The target is a bacterial transcriptional regulator of the LacI family.

Target sequence: MRATIRQIAQEAGVSHVTVSHVLRGVDSRTSAETRARVMETAQRLNYIPVKPPTAQNYHVETRVVTLVPEHHDVRYEELDLFTYQGVIEGARRHGYSVLTMVRGEEIPSNGRESLPFLDRSSDGFIFTVSLQEHWASVLDALAHNKVPSVVCYNRNVPQGVAWVDVDNGTAMCQAVEHLVKRGHTRIAYVAGPIDNFNANERRREWSAAMQEQGLDAGEEVIVQGVPDECASNNQAIASVTQMDVTAAVCFNDVLALALWDIAEAQGMSVPHDLSIIGMDNRMAAEERGLSSITHSFIEVGRLAMDAWVELKNGADAAACSKLASVKLVSRESVRSLNSWEPEIHSKPISIPNPLRPFGLDRDLKSEKNHEKSLSTAL

Starting binder sequence: MIDDDDFDIEERIDPNGDILFIVNPRRDDPYTPFQVKFIDGTPSPLGKRRLRLLIRVIKRVFKL

The predicted pose of the binder on its target:
Amino acid sequence: MRATIRQIAQEAGVSHVTVSHVLRGVDSRTSAETRARVMETAQRLNYIPVKPPTAQNYHVETRVVTLVPEHHDVRYEELDLFTYQGVIEGARRHGYSVLTMVRGEEIPSNGRESLPFLDRSSDGFIFTVSLQEHWASVLDALAHNKVPSVVCYNRNVPQGVAWVDVDNGTAMCQAVEHLVKRGHTRIAYVAGPIDNFNANERRREWSAAMQEQGLDAGEEVIVQGVPDECASNNQAIASVTQMDVTAAVCFNDVLALALWDIAEAQGMSVPHDLSIIGMDNRMAAEERGLSSITHSFIEVGRLAMDAWVELKNGADAAACSKLASVKLVSRESVRSLNSWEPEIHSKPISIPNPLRPFGLDRDLKSEKNHEKSLSTAL
Amino acid sequence: MIDDDDFDIEERIDPNGDILFIVNPRRDDPYTPFQVKFIDGTPSPLGKRRLRLLIRVIKRVFKL
Repeated sequence: MRATIRQIAQEAGVSHVTVSHVLRGVDSRTSAETRARVMETAQRLNYIPVKPPTAQNYHVETRVVTLVPEHHDVRYEELDLFTYQGVIEGARRHGYSVLTMVRGEEIPSNGRESLPFLDRSSDGFIFTVSLQEHWASVLDALAHNKVPSVVCYNRNVPQGVAWVDVDNGTAMCQAVEHLVKRGHTRIAYVAGPIDNFNANERRREWSAAMQEQGLDAGEEVIVQGVPDECASNNQAIASVTQMDVTAAVCFNDVLALALWDIAEAQGMSVPHDLSIIGMDNRMAAEERGLSSITHSFIEVGRLAMDAWVELKNGADAAACSKLASVKLVSRESVRSLNSWEPEIHSKPISIPNPLRPFGLDRDLKSEKNHEKSLSTAL
Repeated sequence: MIDDDDFDIEERIDPNGDILFIVNPRRDDPYTPFQVKFIDGTPSPLGKRRLRLLIRVIKRVFKL
């Protein structure tokens, strides 16, 4: 049930006209104390303005889901592209239209940040990436108002919000098992940033996968950012080449390919001196011959729409939350240390690579934007 | 104004001042039009890049 201007006026102890003027931002003779009280009351009651709808919009168009993209720079375009594709395909299959809501640079912290999400322009929301504080208040408001909402790539969501993410446990199990079957026992891990949910979960799941194989998970480095942007990131990656290891599992393909370049610059040969496994199965991984764990960004998008429909139909959010499947794609970056050739489980290169854009490179590559990249690194 | 050979893109301003793009196929097509809404008024360069990305997605989904 949406709050009304009458309810706000009653609880704030002012007239309906005063509430209307304060909420519209029309500066009046209202004191700062009264303005703050009205704003606090409206926020606490989750008020959104009731606009006179065109009769056709409210009475005809009720099957809309809002997609809220959050992407940072061109390096993460493949994730955005295929996740959006999955959502749109899922919406089509379920008979929904998609409204895409694009936010500006910064979300204000003035108590109005959730209002654009509560205007009933759609039946609910799918967020492809959720960042910390400003999304937390938006998600809390959506959950409180029982607006069906699903978040991709982050499980740290309020009660009543569903999530869809990649199966990091299976991914790390597959990577470690693949190396162990090929005789590797001294394996390093190149971890991602400590403030990234998936980086933390992959690091934990890598440690668990090593323990499951009876191996020591002590050889790891943490890379806080993008390899080329900071010498300390490159130095962290380079330290792997000084470890007594035969293989490395990397948080993602970006780190894996950086490790490959650094190893070669130091006179090492991949896979001969160091085997390397990445994640995301990006086009650069395929081009270089990097073994990588694929997860279907399209599948994440499809599952998000399925979860959203289940949630909209009254299912519990925890029951709607889903993990997308993963698969190791074996390539040339891993050697066998065994005298007996291990079983080859690689699939042909024709396996769909959700990170392989076709025809996306012209306009998107020309923009050089700095953003916090940590939330979309998988 | 974003131009595209396969889509008729209509720009509107809604009552809140948000910019709404309604993307219609230029040919008859079995899918419904989709919409892109920009919050905070004028689309930024990043927002326009996101619209172009979404158009490429739709082309891929419908094999255009």

All structures and binding changes here are computational predictions, unconfirmed by measurement.

## Mutant 1

Problem: Does changing binder Pro33 to Lys and Leu46 to Ala give a gain in binding?

Solution: Yes, a predicted gain, and both substitutions are kept. Pro33, on the binder's third strand, grazes target Ser97, while Lys33 has no lasting partner. In the helix, Leu46 brushes target His71 and Glu371, and Ala46 only His71. The binder repositions, bringing its Asp40 against target Gly104. Removing proline, which lacks a backbone NH, may suit the strand, but neither substitution is tested alone.

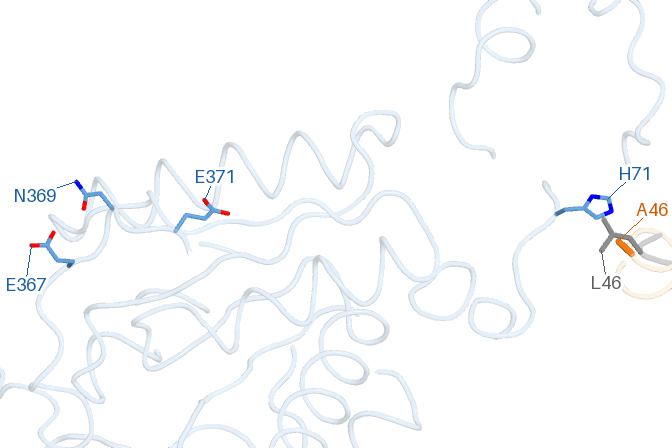
Leu46 to Ala near target His71 and Glu371, with the old side chain gray, the new one orange and target residues blue. Each close-up shows one of several predicted models, with close polar atoms joined by dashes; the text goes by what most predictions agree on, which may be fewer bonds.

## Mutant 2

Problem: After binder Arg12 to Ala and Phe38 to Met, does binding go down?

Solution: Yes, predicted binding falls sharply. Arg12, on the first strand, has no regular target contact, whereas Phe38, on the third, rests against target Val102. The mutant yields no reliable bound structure. Flexible methionine may replace the rigid ring poorly, or losing Arg12 may disturb the fold.

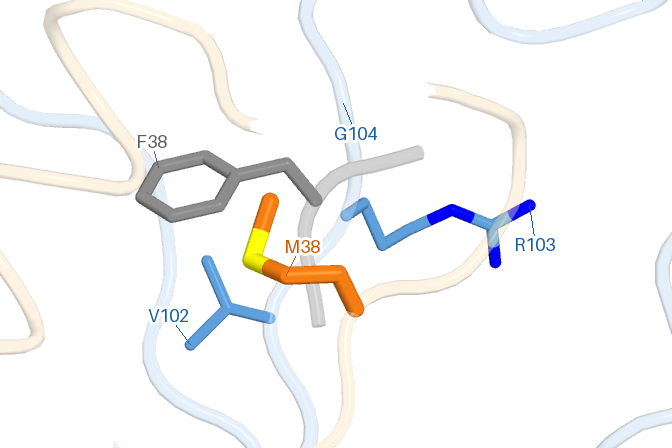
Phe38 to Met beside target Val102, Arg103 and Gly104.

## Mutant 3

Problem: With binder Gln35 to Glu and Lys48 to Ile, how does binding compare with the best design so far?

Solution: It is predicted to be tighter, and both substitutions carry forward. Strand residue Gln35 makes backbone hydrogen bonds with target Val98 and Thr100, and Glu35 keeps only the Thr100 pairing. Helix position 48 holds no target residue before or after. These contacts do not explain the improvement.

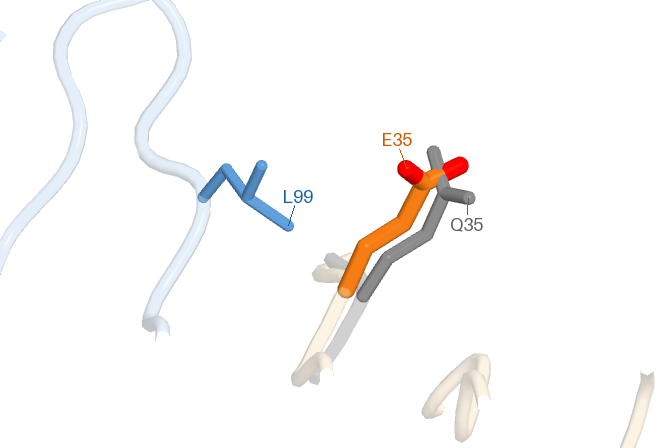
Gln35 to Glu near target Leu99, with the old binder overlaid on the new pose.

## Mutant 4

Problem: Would Leu53 to Phe and Leu54 to Gln, in the binder's helix, make a stronger or weaker binder?

Solution: Much weaker, by prediction. Leu53 lies against target Glu77, Asp80, Leu81 and Tyr84, and Phe53 trades the last two for His72. Gln54 keeps target Thr100 but exchanges Tyr84 for Pro69. The binder moves, and its Asp40 loses a salt bridge to target Arg103. A bulky ring and a polar amide together probably fit this greasy patch less well than the leucines.

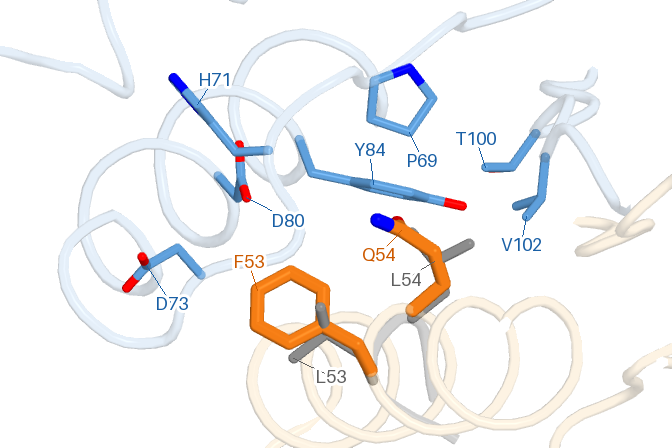
Leu53 to Phe and Leu54 to Gln near target Pro69, Asp80, Tyr84 and Thr100, with the old binder overlaid on the new pose.

## Mutant 5

Problem: Could binder Lys37 to Arg give a tighter hold?

Solution: No, the modelled hold stays similar, so Lys37 remains. Both residues pair their backbone with target Thr100 and Val102. Arginine adds contact with target Met101 and a salt bridge to Asp119, perhaps worth little because water competes for surface charges.

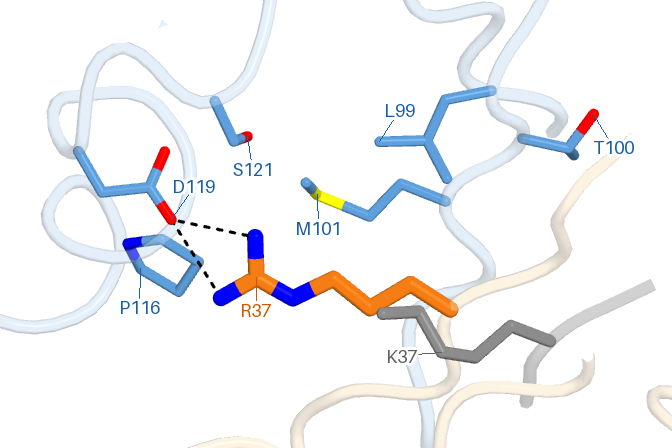
Lys37 to Arg near target Thr100, Met101 and Asp119.

## Mutant 6

Problem: How do binder Pro15 to Met and Asp40 to Leu change affinity?

Solution: They are predicted to lower it greatly. Loop residue Pro15 has no persistent target partner. Asp40, in the loop after the third strand, touches target Gly104 and Ile107, pairs its backbone with Glu106 and forms a salt bridge with Arg103. No dependable complex emerges for the mutant. Leucine's lack of charge is a plausible cause, though losing the proline could also loosen the fold.

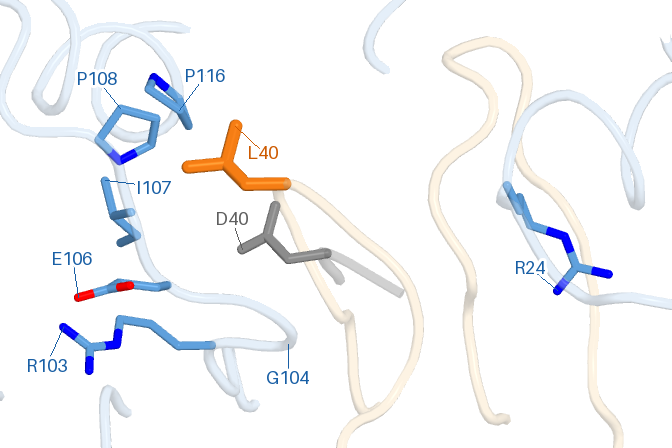
Asp40 to Leu among target Arg103, Gly104, Glu106 and Ile107.

## Mutant 7

Problem: Should binder Asp18 to Glu with Arg60 to Glu count as a gain-of-binding mutant?

Solution: No, the predicted loss is large. Asp18, on the second strand, makes glancing contact with target Arg24, which Glu18 gives up. Helix residue Arg60 lies along target Leu81 and Phe82 and hydrogen-bonds to Gln85, while Glu60 merely skims Gln85. Binder Asp40 also leaves target Gly104. Glutamate may be too short to cover the nonpolar surface that arginine reaches.

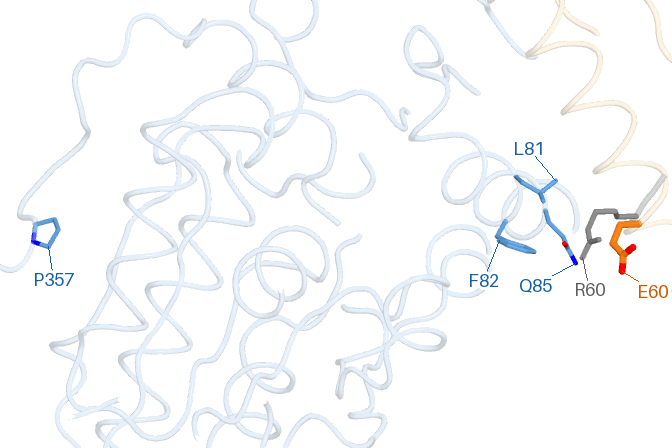
Arg60 to Glu beside target Leu81, Phe82 and Gln85.

## Mutant 8

Problem: Does binding drop after binder Ile19 to Leu?

Solution: No, computed binding stays level, and Ile19 is retained. Neither isomer at this second-strand position engages the target consistently. Binder Arg56 gains contact with target Leu81, without evident benefit.

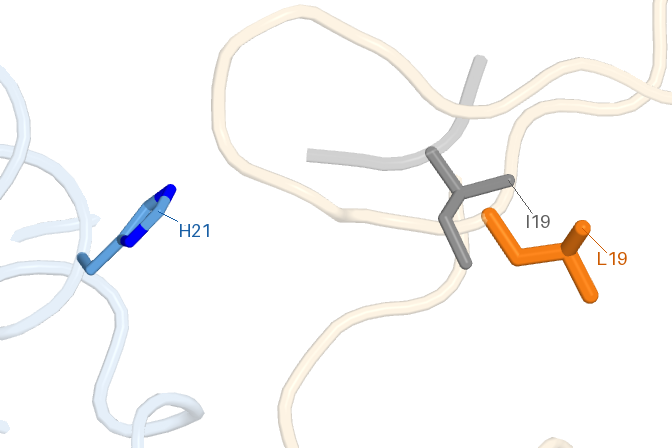
Ile19 to Leu near target His21.

## Mutant 9

Problem: How does a binder with Arg49 to Met and Arg60 to Glu compare with the best design so far?

Solution: It is expected to bind more weakly. In the helix, Arg49 touches target Val74, and Met49 lets go. Glu60 again gives up target Leu81, Phe82 and the hydrogen bond to Gln85. Both mutants containing Glu60 lose ground, which suggests arginine matters there, although each carries another substitution.

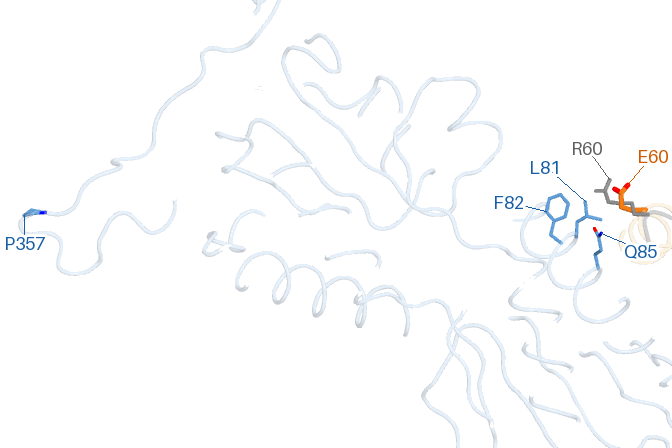
Arg60 to Glu, in this mutant, near target Leu81, Phe82 and Gln85.

## Mutant 10

Problem: Would you call the binder stronger or weaker after Gly17 to Glu and Asp18 to Gly?

Solution: Far weaker, in the prediction. On the second strand, Gly17 brushes target Ser20, whereas Glu17 puts a negative charge near target Asp119. Gly18 loses the light touch with target Arg24. The binder resettles, gaining some contacts, but its Asp40 leaves target Gly104 and its Arg60 leaves Phe82. Charge repulsion may contribute, as may moving the flexible glycine.

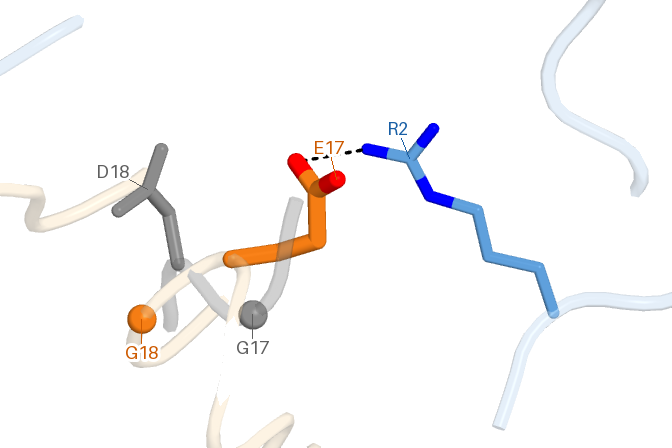
Gly17 to Glu and Asp18 to Gly near target Arg2, with the old binder overlaid on the new pose.

## Mutant 11

Problem: Could binder Val57 to Ala tighten the grip?

Solution: Yes, the predicted grip is tighter, and Ala57 is adopted. Val57 meets target Leu81, Tyr84 and Gln85. Alanine keeps the last two, while binder Arg56 now reaches Leu81 and Arg60 settles against Gln85. The smaller side chain may let the helices sit closer, and alanine also favors a helix more than branched valine does.

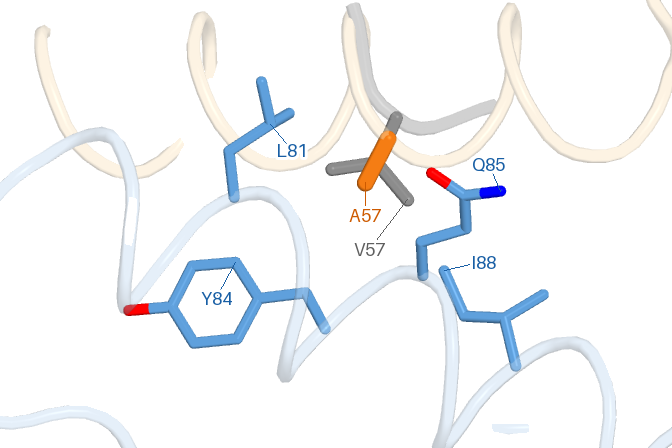
Val57 to Ala facing target Leu81, Tyr84, Gln85 and Ile88.

## Mutant 12

Problem: What do binder Leu54 to Ile and Ile58 to Leu do to affinity?

Solution: They raise predicted affinity, and both are kept. Leu54 here touches only target Thr100, while Ile54 also reaches Tyr84. Leu58 sits firmly against target Ile88, which Ile58 only skims. Binder Thr32 gains contact with target Arg92 and Tyr96, and the Lys33 backbone hydrogen-bonds to target Ser97. Moving the branch points, with size and nonpolar character unchanged, seems to improve the pair's fit.

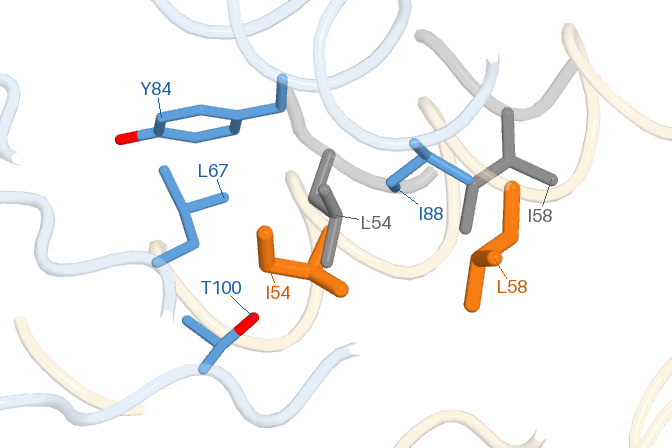
Leu54 to Ile and Ile58 to Leu against target Leu67, Tyr84, Ile88 and Thr100.

## Mutant 13

Problem: Is binder Ile39 to Trp with Ala57 to Asn a gain-of-binding combination?

Solution: No, it brings a steep predicted loss. Strand residue Ile39 nestles among target Met101, Arg103, Pro116 and Phe117. Trp39 reaches Pro108 but loses Met101 and the backbone bond to Gly104. Asn57 trades target Tyr84 and Gln85 for Leu81. The binder shifts, forming new salt bridges but undoing the latest gains at its Thr32 and Lys33. Either larger side chain could be crowding a snug site.

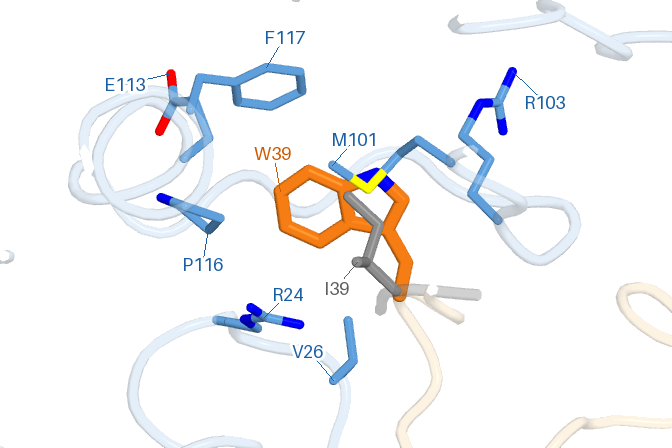
Ile39 to Trp among target Met101, Arg103, Pro116 and Phe117.

## Mutant 14

Problem: Following binder Thr32 to Trp and Gly41 to Lys, does binding decline?

Solution: Yes, modelled binding drops heavily. Loop residue Thr32 rests on target Arg92 and Tyr96, while Trp32 lies against Ile88 and Arg92 and hydrogen-bonds to the Tyr96 backbone. Gly41 grazes target Glu106, and Lys41 finds no stable partner. Binder Ile39 loses its backbone bond to target Gly104, and Asp40 its salt bridge to Arg103. The loop may need glycine's flexibility, or tryptophan may displace the intervening strand.

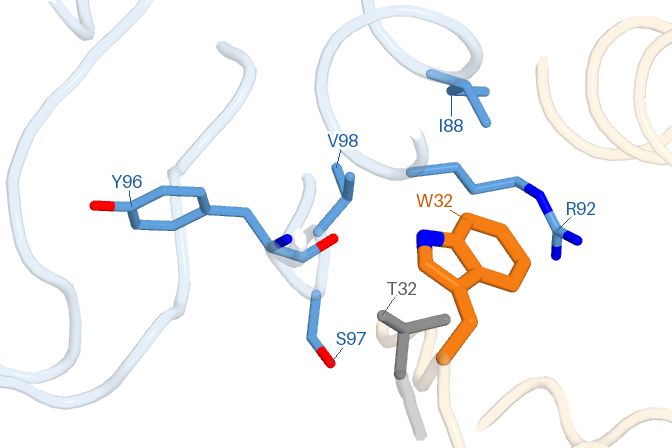
Thr32 to Trp near target Ile88, Arg92 and Tyr96, with the old binder overlaid on the new pose.

## Mutant 15

Problem: How does binder Asp3 to Thr compare with the best design so far?

Solution: It is predicted to bind about equally, and Asp3 stays. Neither residue in this N-terminal loop engages the target, which probably explains the indifference.

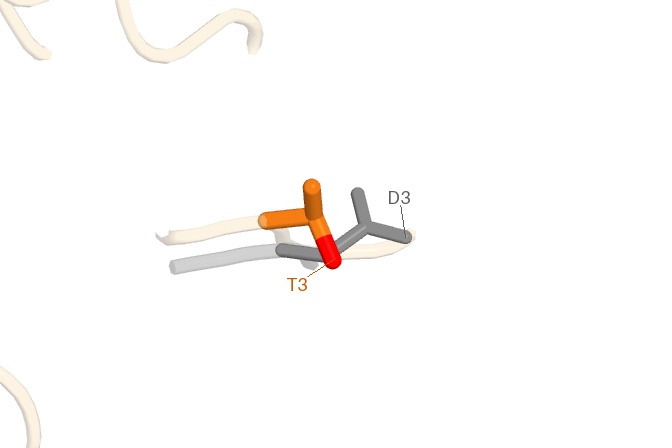
Asp3 to Thr, with no target residue close enough to draw.

## What the predictions favor

The overall best is mutant 12, carrying Lys33, Glu35, Ala46, Ile48, Ile54, Ala57 and Leu58. Its interface is confidently modelled, and its predicted binding far exceeds the start's.

Final binder sequence: MIDDDDFDIEERIDPNGDILFIVNPRRDDPYTKFEVKFIDGTPSPAGIRRLRLIIRALKRVFKL

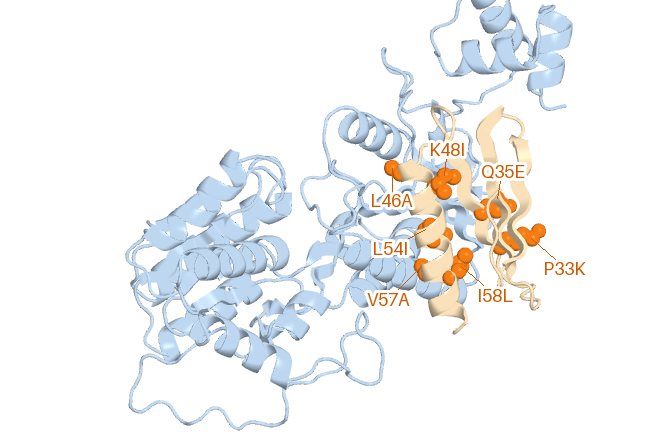
The final complex, with the target pale blue, the binder pale orange and the side chains changed from the start as orange spheres.

The predictions favor a binder strand, residues 33 to 39, that pairs its backbone with the target from Val98 to Gly104. Binder position 37 accepts lysine or arginine. The favored design keeps aromatic Phe38 on target Val102, medium-sized nonpolar Ile39 by target Met101, Pro116 and Phe117, and acidic Asp40 at target Arg103, followed by Gly41.

The binder's helix covers target Leu81, Tyr84, Gln85 and Ile88. It does best with aliphatic Leu53, Ile54, Leu58 and Val61, a small alanine at 57, and long, basic Arg60. Binder Arg50 and Arg56 form salt bridges with target Asp80 and Glu77, though neither is varied.

The predictions disfavor large rings at binder positions 32, 39 and 53, polar amides at 54 and 57, glutamate at 17 or 60, and replacing Phe38, Asp40 or Gly41. These warnings all come from paired substitutions, so individual blame remains uncertain.